The target is a DUF6922 domain-containing protein from Chloroflexota. Its site is largely helical, with aromatic and aliphatic side chains alongside a few polar ones and an adjoining loop.

Target sequence: MAARNRSSHTSIPLAPNGLPASSDWLFPEYDFEKMTPKKHYSTIIERILERGRWDEINWLFDHYGEKQVKQWVRQHGFQGLSRRSFALWKLVLGIKRYRRPWWAKIDNAWPY

Starting binder, a nanobody (VHH): EVQLVESGGGLVQAGGSLRLSCVASGIDIETRGMAWYRQPPGNERDWVATILFSLTFYADSVKGRFTVSRDNAKNTLYLQMNSLEPEDTATYYCWDVITDIWGQGTLVTVSS

Predicted starting complex, target first:
Amino acid sequence: MAARNRSSHTSIPLAPNGLPASSDWLFPEYDFEKMTPKKHYSTIIERILERGRWDEINWLFDHYGEKQVKQWVRQHGFQGLSRRSFALWKLVLGIKRYRRPWWAKIDNAWPY
Amino acid sequence: EVQLVESGGGLVQAGGSLRLSCVASGIDIETRGMAWYRQPPGNERDWVATILFSLTFYADSVKGRFTVSRDNAKNTLYLQMNSLEPEDTATYYCWDVITDIWGQGTLVTVSS
């Protein structure tokens, strides 16, 4: 990240587990207090990109870095994000090449 | 109604600089993701840069030479282009992530 990006505040309040304190609602199937950014990185990236607030998204890129988040979207975004969110993050991050299942390369438009 | 109007394009010699502007109406750009794309003559639209809150992202081909920023009081997105090269020749578009609205574009021609 450029130094100018880091001049803004990255001081979102964090829970003891290292995640934004505000983000527990994103992970209802988990015991939030037992989650860690290291162990649960894929789920954390997925949920914050899909439903996160702007300050949680800012934390996500600050914590994992642009390279790791962009790579996650390339590898997992097609299946892991809603169609709208994936389209959005492709454009925001300038992603042209990404992993698709073989069935997604077939015309899947229904006539109805 | 959302409108985006780009300006500041023109003819410039290689090594020169230009600043593009994108004036937004009908939206508040302060809290949004906005991006610059460019379309070289006879080619597909390529991503250039994105600003998302305090975060900025750049295509590898422009990193270190281009800077995206905004002036919230003027509701205007900027692209500062330095060390221009002939391959930067393109029509530059601004894009609003939320509304999926594009501007009409501004032509930048970089002569050798």
């Amino acid at each position: 990240m450029a130094a100018r990006n880091r001049s803004s505040h990255t001081s979102i309040p964090l829970a003891p587990n290292g995640l934004p304190a505000s983000s527990d609602w994103l992970f209802p199937e988990y015991d939030f207090e037992k989650m860690t950014p290291k162990k649960h990185y894929s789920t954390i990236i997925e949920r914050i990109l899909e439903r996160g607030r702007w300050d949680e998204i800012n934390w996500l890129f600050d914590h994992y870095g642009e390279k790791q988040v962009k790579q996650w979207v390339r590898q997992h975004g097609f299946q892991g994000l809603s169609r709208r969110s994936f389209a959005l993050w492709k454009l925001v991050l300038g992603i042209k090449r990404y992993r698709r299942p073989w069935w997604a390369k077939i015309d899947n438009a229904w006539p109805y | 109604e959302v409108q985006l109007v780009e300006s500041g394009g023109g003819l410039v010699q290689a090594g020169g600089s230009l600043r593009l502007s994108c004036v937004a109406s009908g939206i508040d750009i302060e809290t949004r993701g906005m991006a610059w794309y460019r379309q070289p003559p006879g080619n597909e639209r390529d991503w250039v840069a994105t600003i998302l809150f305090s975060l900025t992202f750049y295509a590898d081909s422009v990193k270190g030479r281009f800077t995206v920023s905004r002036d919230n009081a003027k509701n205007t997105l900027y692209l500062q282009m330095n060390s221009l090269e002939p391959e930067d020749t393109a029509t530059y578009y601004c894009w609003d992530v939320i509304t999926d609205i594009w501007g009409q574009g501004t032509l930048v021609t970089v002569s050798s």

Numbering runs sequentially along each chain and follows no antibody scheme. All structures and changes in binding here are computed, not measured.

At the start, the binder's CDR2 meets target N58, F61, E66, W89, V92 and L93. Its CDR3 rests against target L88, L91 and V92, and its framework reaches the stretch from target L91 to K96.

In the L52E/F53Y/S54F mutant, predicted recognition of the target is poorer than in the starting baseline. In CDR2, L52 lies against target W89 and S54 hydrogen-bonds to target N58, while F53 has no regular partner. The mutant cannot be placed reliably. A charge beside tryptophan and the loss of the serine hydroxyl are both plausible costs.

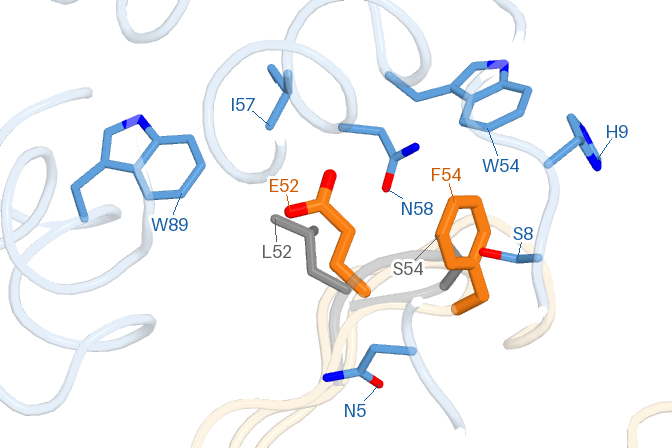
L52E and S54F overlaid on the earlier pose near target W54, N58 and W89, with old side chains gray, new ones orange and target residues blue. Only one of the repeated predictions is pictured each time, with dashes for its possible hydrogen bonds; some don't hold up in repeat predictions, and the text doesn't count them.

Per the model, G33I/L52M/V97I probably boosts affinity greatly. The binder shifts, and I33 in CDR1 grazes target V92, where glycine had no stable contact. The longer, flexible M52 keeps target W89 and adds target W54. In CDR3, I97 meets target L91 and V92 in place of L88 and V92. Fuller coverage of this hydrophobic patch may explain the gain, though no substitution can be credited alone. All three enter the baseline.

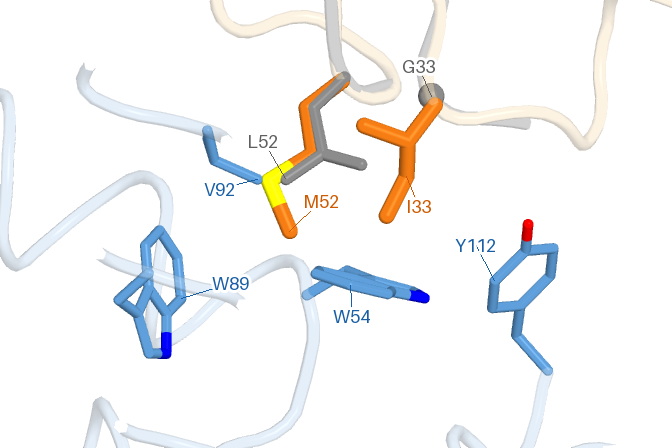
L52M and G33I near target W54, W89 and V92, with the old binder overlaid on the new pose.

With L55Y in place, predicted binding falls sharply. L55 in CDR2 fits against target I57, N58 and F61, whereas the mutant has no dependable placement. Tyrosine may be too long and rigid for the space leucine fills.

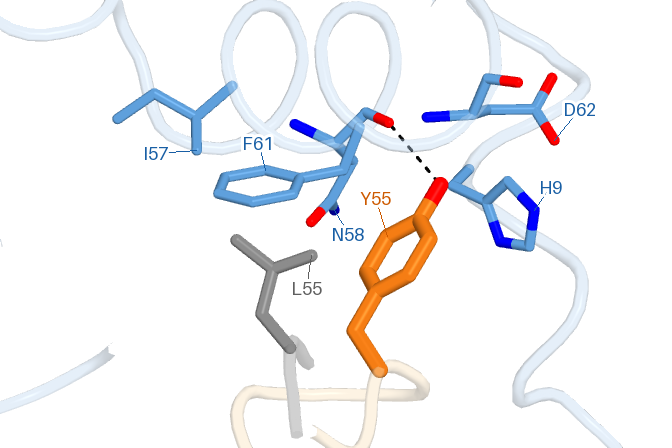
L55Y beside target I57, N58 and F61.

T31D/R32H/F53G is modeled next and appears to enhance binding. CDR1 positions 31 and 32 hold no lasting contact before or after. Binder F53 leans on target W54, which G53 only brushes, and binder W95 gains contact with target P101. Removing the ring may let the binder settle better, but the substitutions are not tested separately. This mutant becomes the baseline.

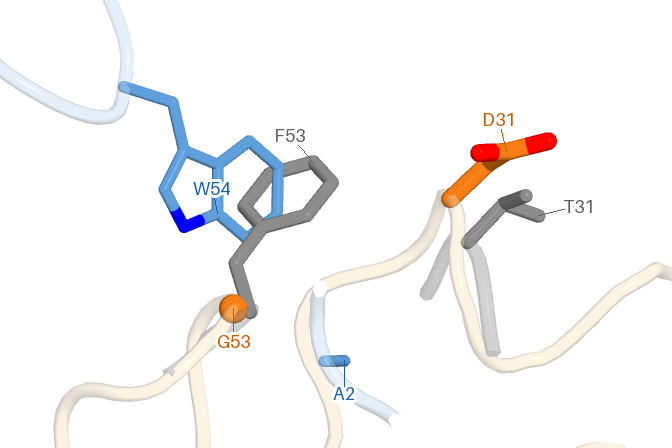
F53G and T31D with target A2 and W54.

Introducing I98T/T99D/D100N leaves predicted affinity about unchanged. In the baseline's CDR3, the I98 backbone hydrogen-bonds to target W103, and T99 skims target A104. D100 hydrogen-bonds to target Y98, forms a salt bridge with target R100, and lies against target Y98, P101 and A104. The replacements keep none of this. The pose moves, separating binder Y37 and W102 from target Y98, and binder W95 from target P101. These losses do not explain a level result, and the baseline stays.

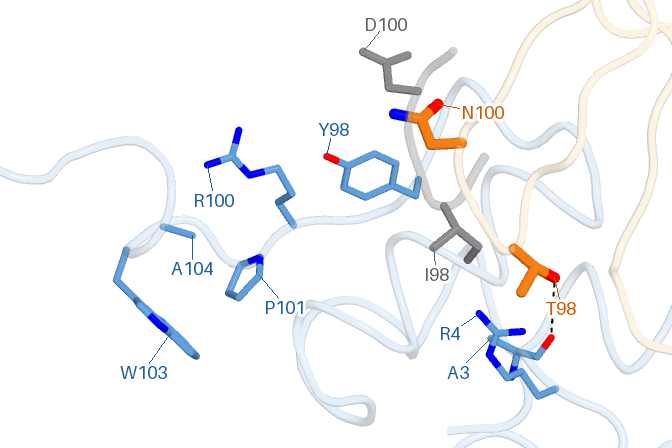
D100N and I98T near target Y98, R100, P101 and W103.

With M52L/I98T/D100N, modeled binding comes out much weaker than for the baseline. L52 retains target W54 and W89 but trades target I57 for V92. Binder T98 and N100 disengage, the pose shifts, and the same supporting contacts with target Y98 and P101 disappear. The difference from the preceding mutant could reflect the loss of methionine, the absence of D99, or both.

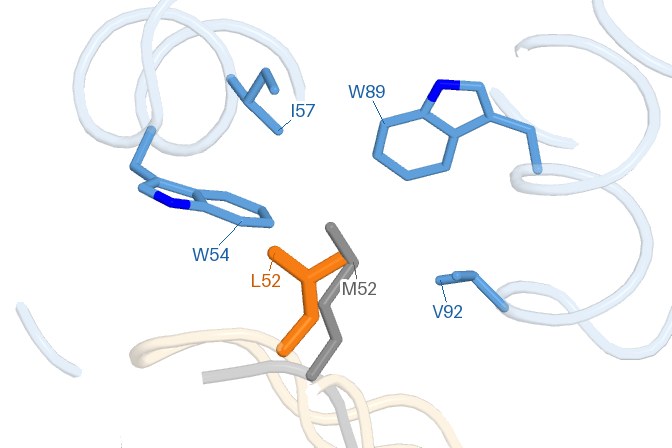
M52L among target W54, I57, W89 and V92.

In the G53D/S54H/L55R mutant, computed recognition is poorer than in the baseline. As the binder shifts, D53 presses on target W54, and H54 exchanges serine's bond to target N58 for contact with target S8 and H9. R55 keeps target F61, bonds to the target N58 backbone and forms a salt bridge with target D62, but loses target I57. The new polar contacts apparently do not make up for the original fit.

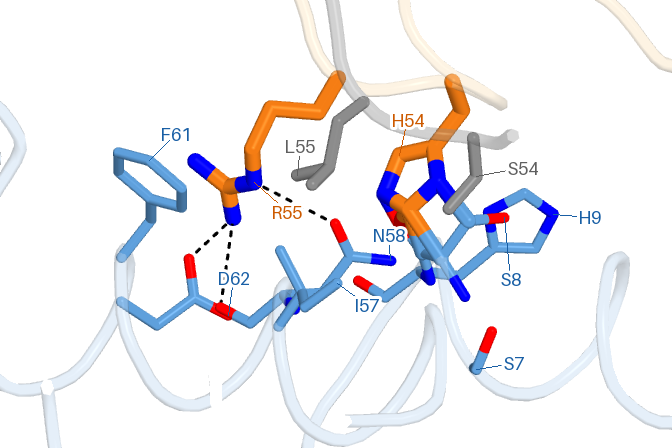
L55R and S54H near target S8, H9, N58, F61 and D62.

Per the model, I98T alone probably lowers affinity substantially. The backbone bond to target W103 goes and the binder moves. Its Y37 leaves target Y98, and its W95 and D100 leave target P101. Threonine has the same backbone groups, so isoleucine may act indirectly, perhaps by shaping CDR3.

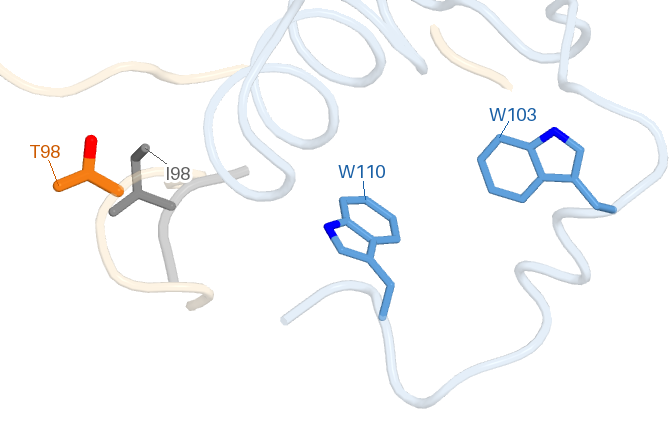
I98T with target W103 and W110.

With S54G/I98T/D100G in place, predicted binding falls. The three positions lose their bonds to target N58, W103, Y98 and R100. In the altered pose, binder Y37, W95 and W102 also lose contacts with the target loop, while binder D46 gains a salt bridge to target K96 and M52 reaches target V92. Those gains might be why the drop is milder than with I98T alone.

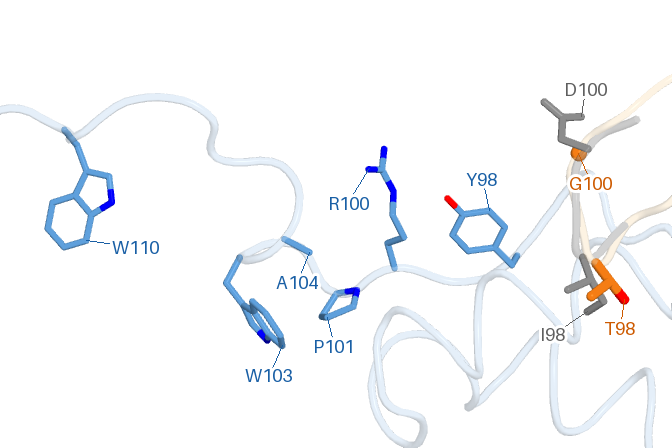
D100G and I98T near target Y98, R100 and W103.

The modeled I33F/F57D/D100Y mutant appears to impair binding severely. In the baseline, I33 sits against target L88 and V92, F57 spans target F61, E66, V92 and L93, and D100 pairs with target R100. No trustworthy pose emerges for the mutant. Possible causes are crowding at 33, an acid at 57 facing target E66, and the missing charge at 100.

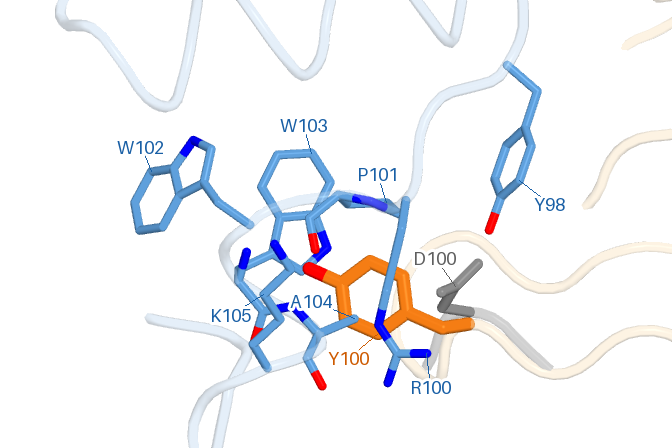
D100Y overlaid on the earlier pose near target Y98, R100 and A104.

Introducing E30I decreases predicted affinity. E30 in CDR1 has only a glancing contact with target W54, and I30 has no persistent one, while binder M52 picks up target V92. These small changes offer no clear explanation.

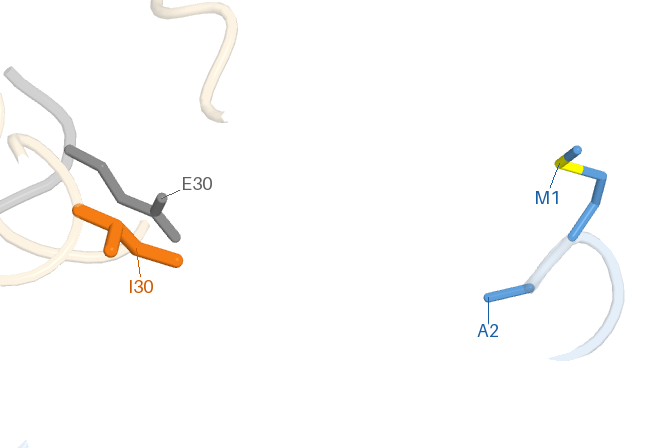
E30I with target M1 and A2.

With T56I, computed binding comes out stronger than for the baseline. T56 just reaches target E66, and I56 has no consistent partner, so direct contacts do not account for the gain. An effect on the shape of CDR2, between L55 and F57, is possible. T56I joins the baseline.

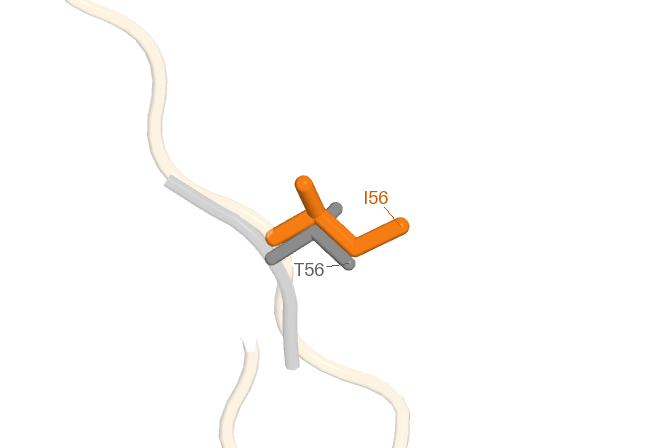
T56I, with no target residue near enough to draw.

In the F57I/W95R/I97N mutant, predicted recognition is far poorer than in the new baseline. F57 covers the patch around target F61, W95 rests on target L91, Y98 and P101, and I97 lightly meets target L88 and L91. The mutant's placement is uncertain. Removing two aromatic side chains and adding polar ones probably suits this largely nonpolar surface badly.

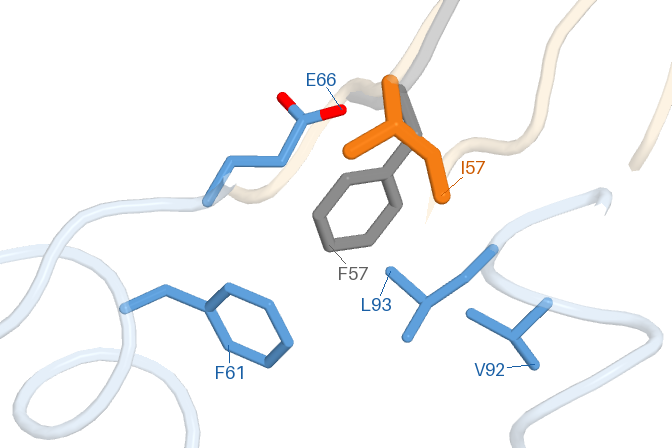
F57I overlaid on the earlier pose beside target F61, E66, V92 and L93.

Per the model, T50Q probably lowers affinity greatly. T50 in CDR2 both nestles against target V92 and hydrogen-bonds to its backbone. The mutant finds no convincing pose. Glutamine can also donate a hydrogen bond, but is likely too long for this position.

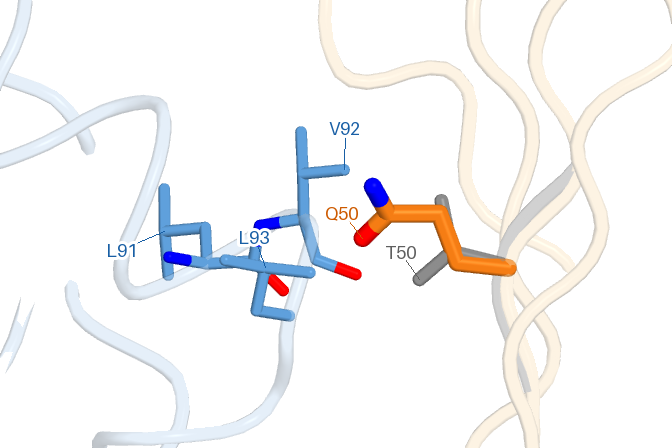
T50Q overlaid on the earlier pose beside target L91, V92 and L93.

With D100N in place, predicted binding falls. Aspartate engages target Y98, R100 and A104, while asparagine holds none of them. The two are similar in size, which suggests that the negative charge opposite target R100 is what matters.

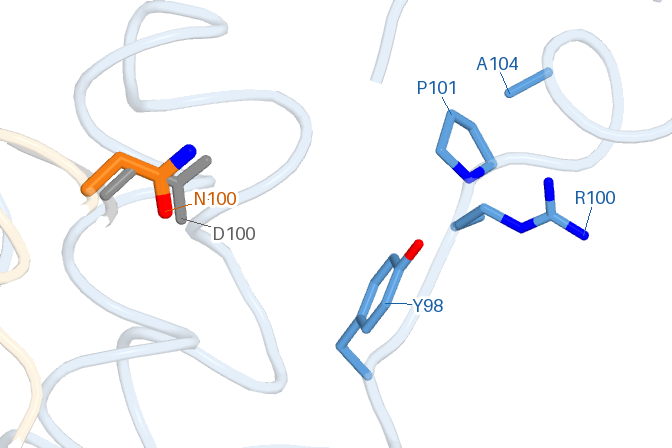
D100N near target Y98, R100, P101 and A104.

When D28I/E30K/I98T is modeled, it appears to impair binding strongly. Binder positions 28 and 98 lack stable target contacts in both this baseline and the mutant. K30 loses glutamate's light touch on target W54, and M52 adds target V92. The contacts leave the large drop unexplained, although it agrees with the result for I98T alone.

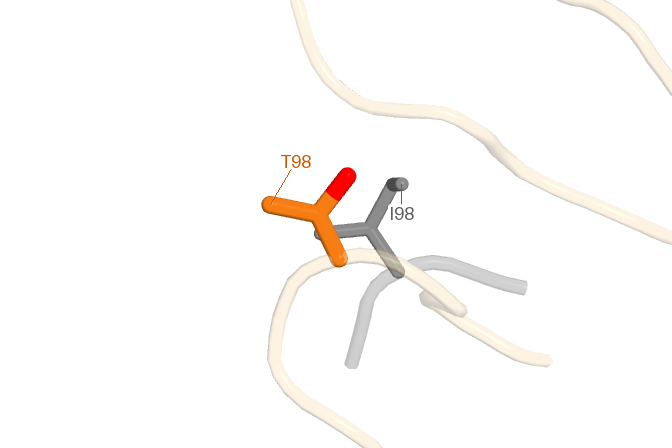
I98T, with no target residue within drawing distance.

The best design overall carries T31D/R32H/G33I/L52M/F53G/T56I/V97I and is predicted to bind far better than the start, with a confidently modeled interface.

Final sequence: EVQLVESGGGLVQAGGSLRLSCVASGIDIEDHIMAWYRQPPGNERDWVATIMGSLIFYADSVKGRFTVSRDNAKNTLYLQMNSLEPEDTATYYCWDIITDIWGQGTLVTVSS

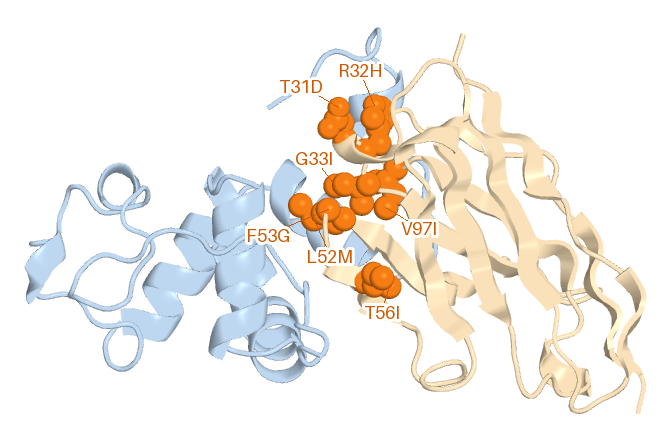
The final complex, with the target pale blue, the binder pale orange and side chains that differ from the start as orange spheres.

The predictions favor a binder that covers the target's helices with well-fitted hydrophobic side chains. I33 serves target W54, L88 and V92, flexible M52 serves target W54, I57 and W89, and aliphatic L55 and aromatic F57 share target F61. Small hydroxyl residues at binder 50 and 54 supply hydrogen bonds to the target V92 backbone and N58.

At the target loop, the favored arrangement has binder aromatics Y37, W95 and W102 around target Y98, and binder W47 on target L93 and G94. Binder acids D100 and D46 face target R100 and R97, respectively. Isoleucine is preferred to threonine at binder 56 and 98, and glutamate to isoleucine at 30, despite little direct contact.

The predictions argue against glutamine at binder 50, tyrosine at 55, and neutralizing D100 by itself. Less directly, the combined mutants warn against placing charges on the hydrophobic patch or removing the rings at binder 57 and 95.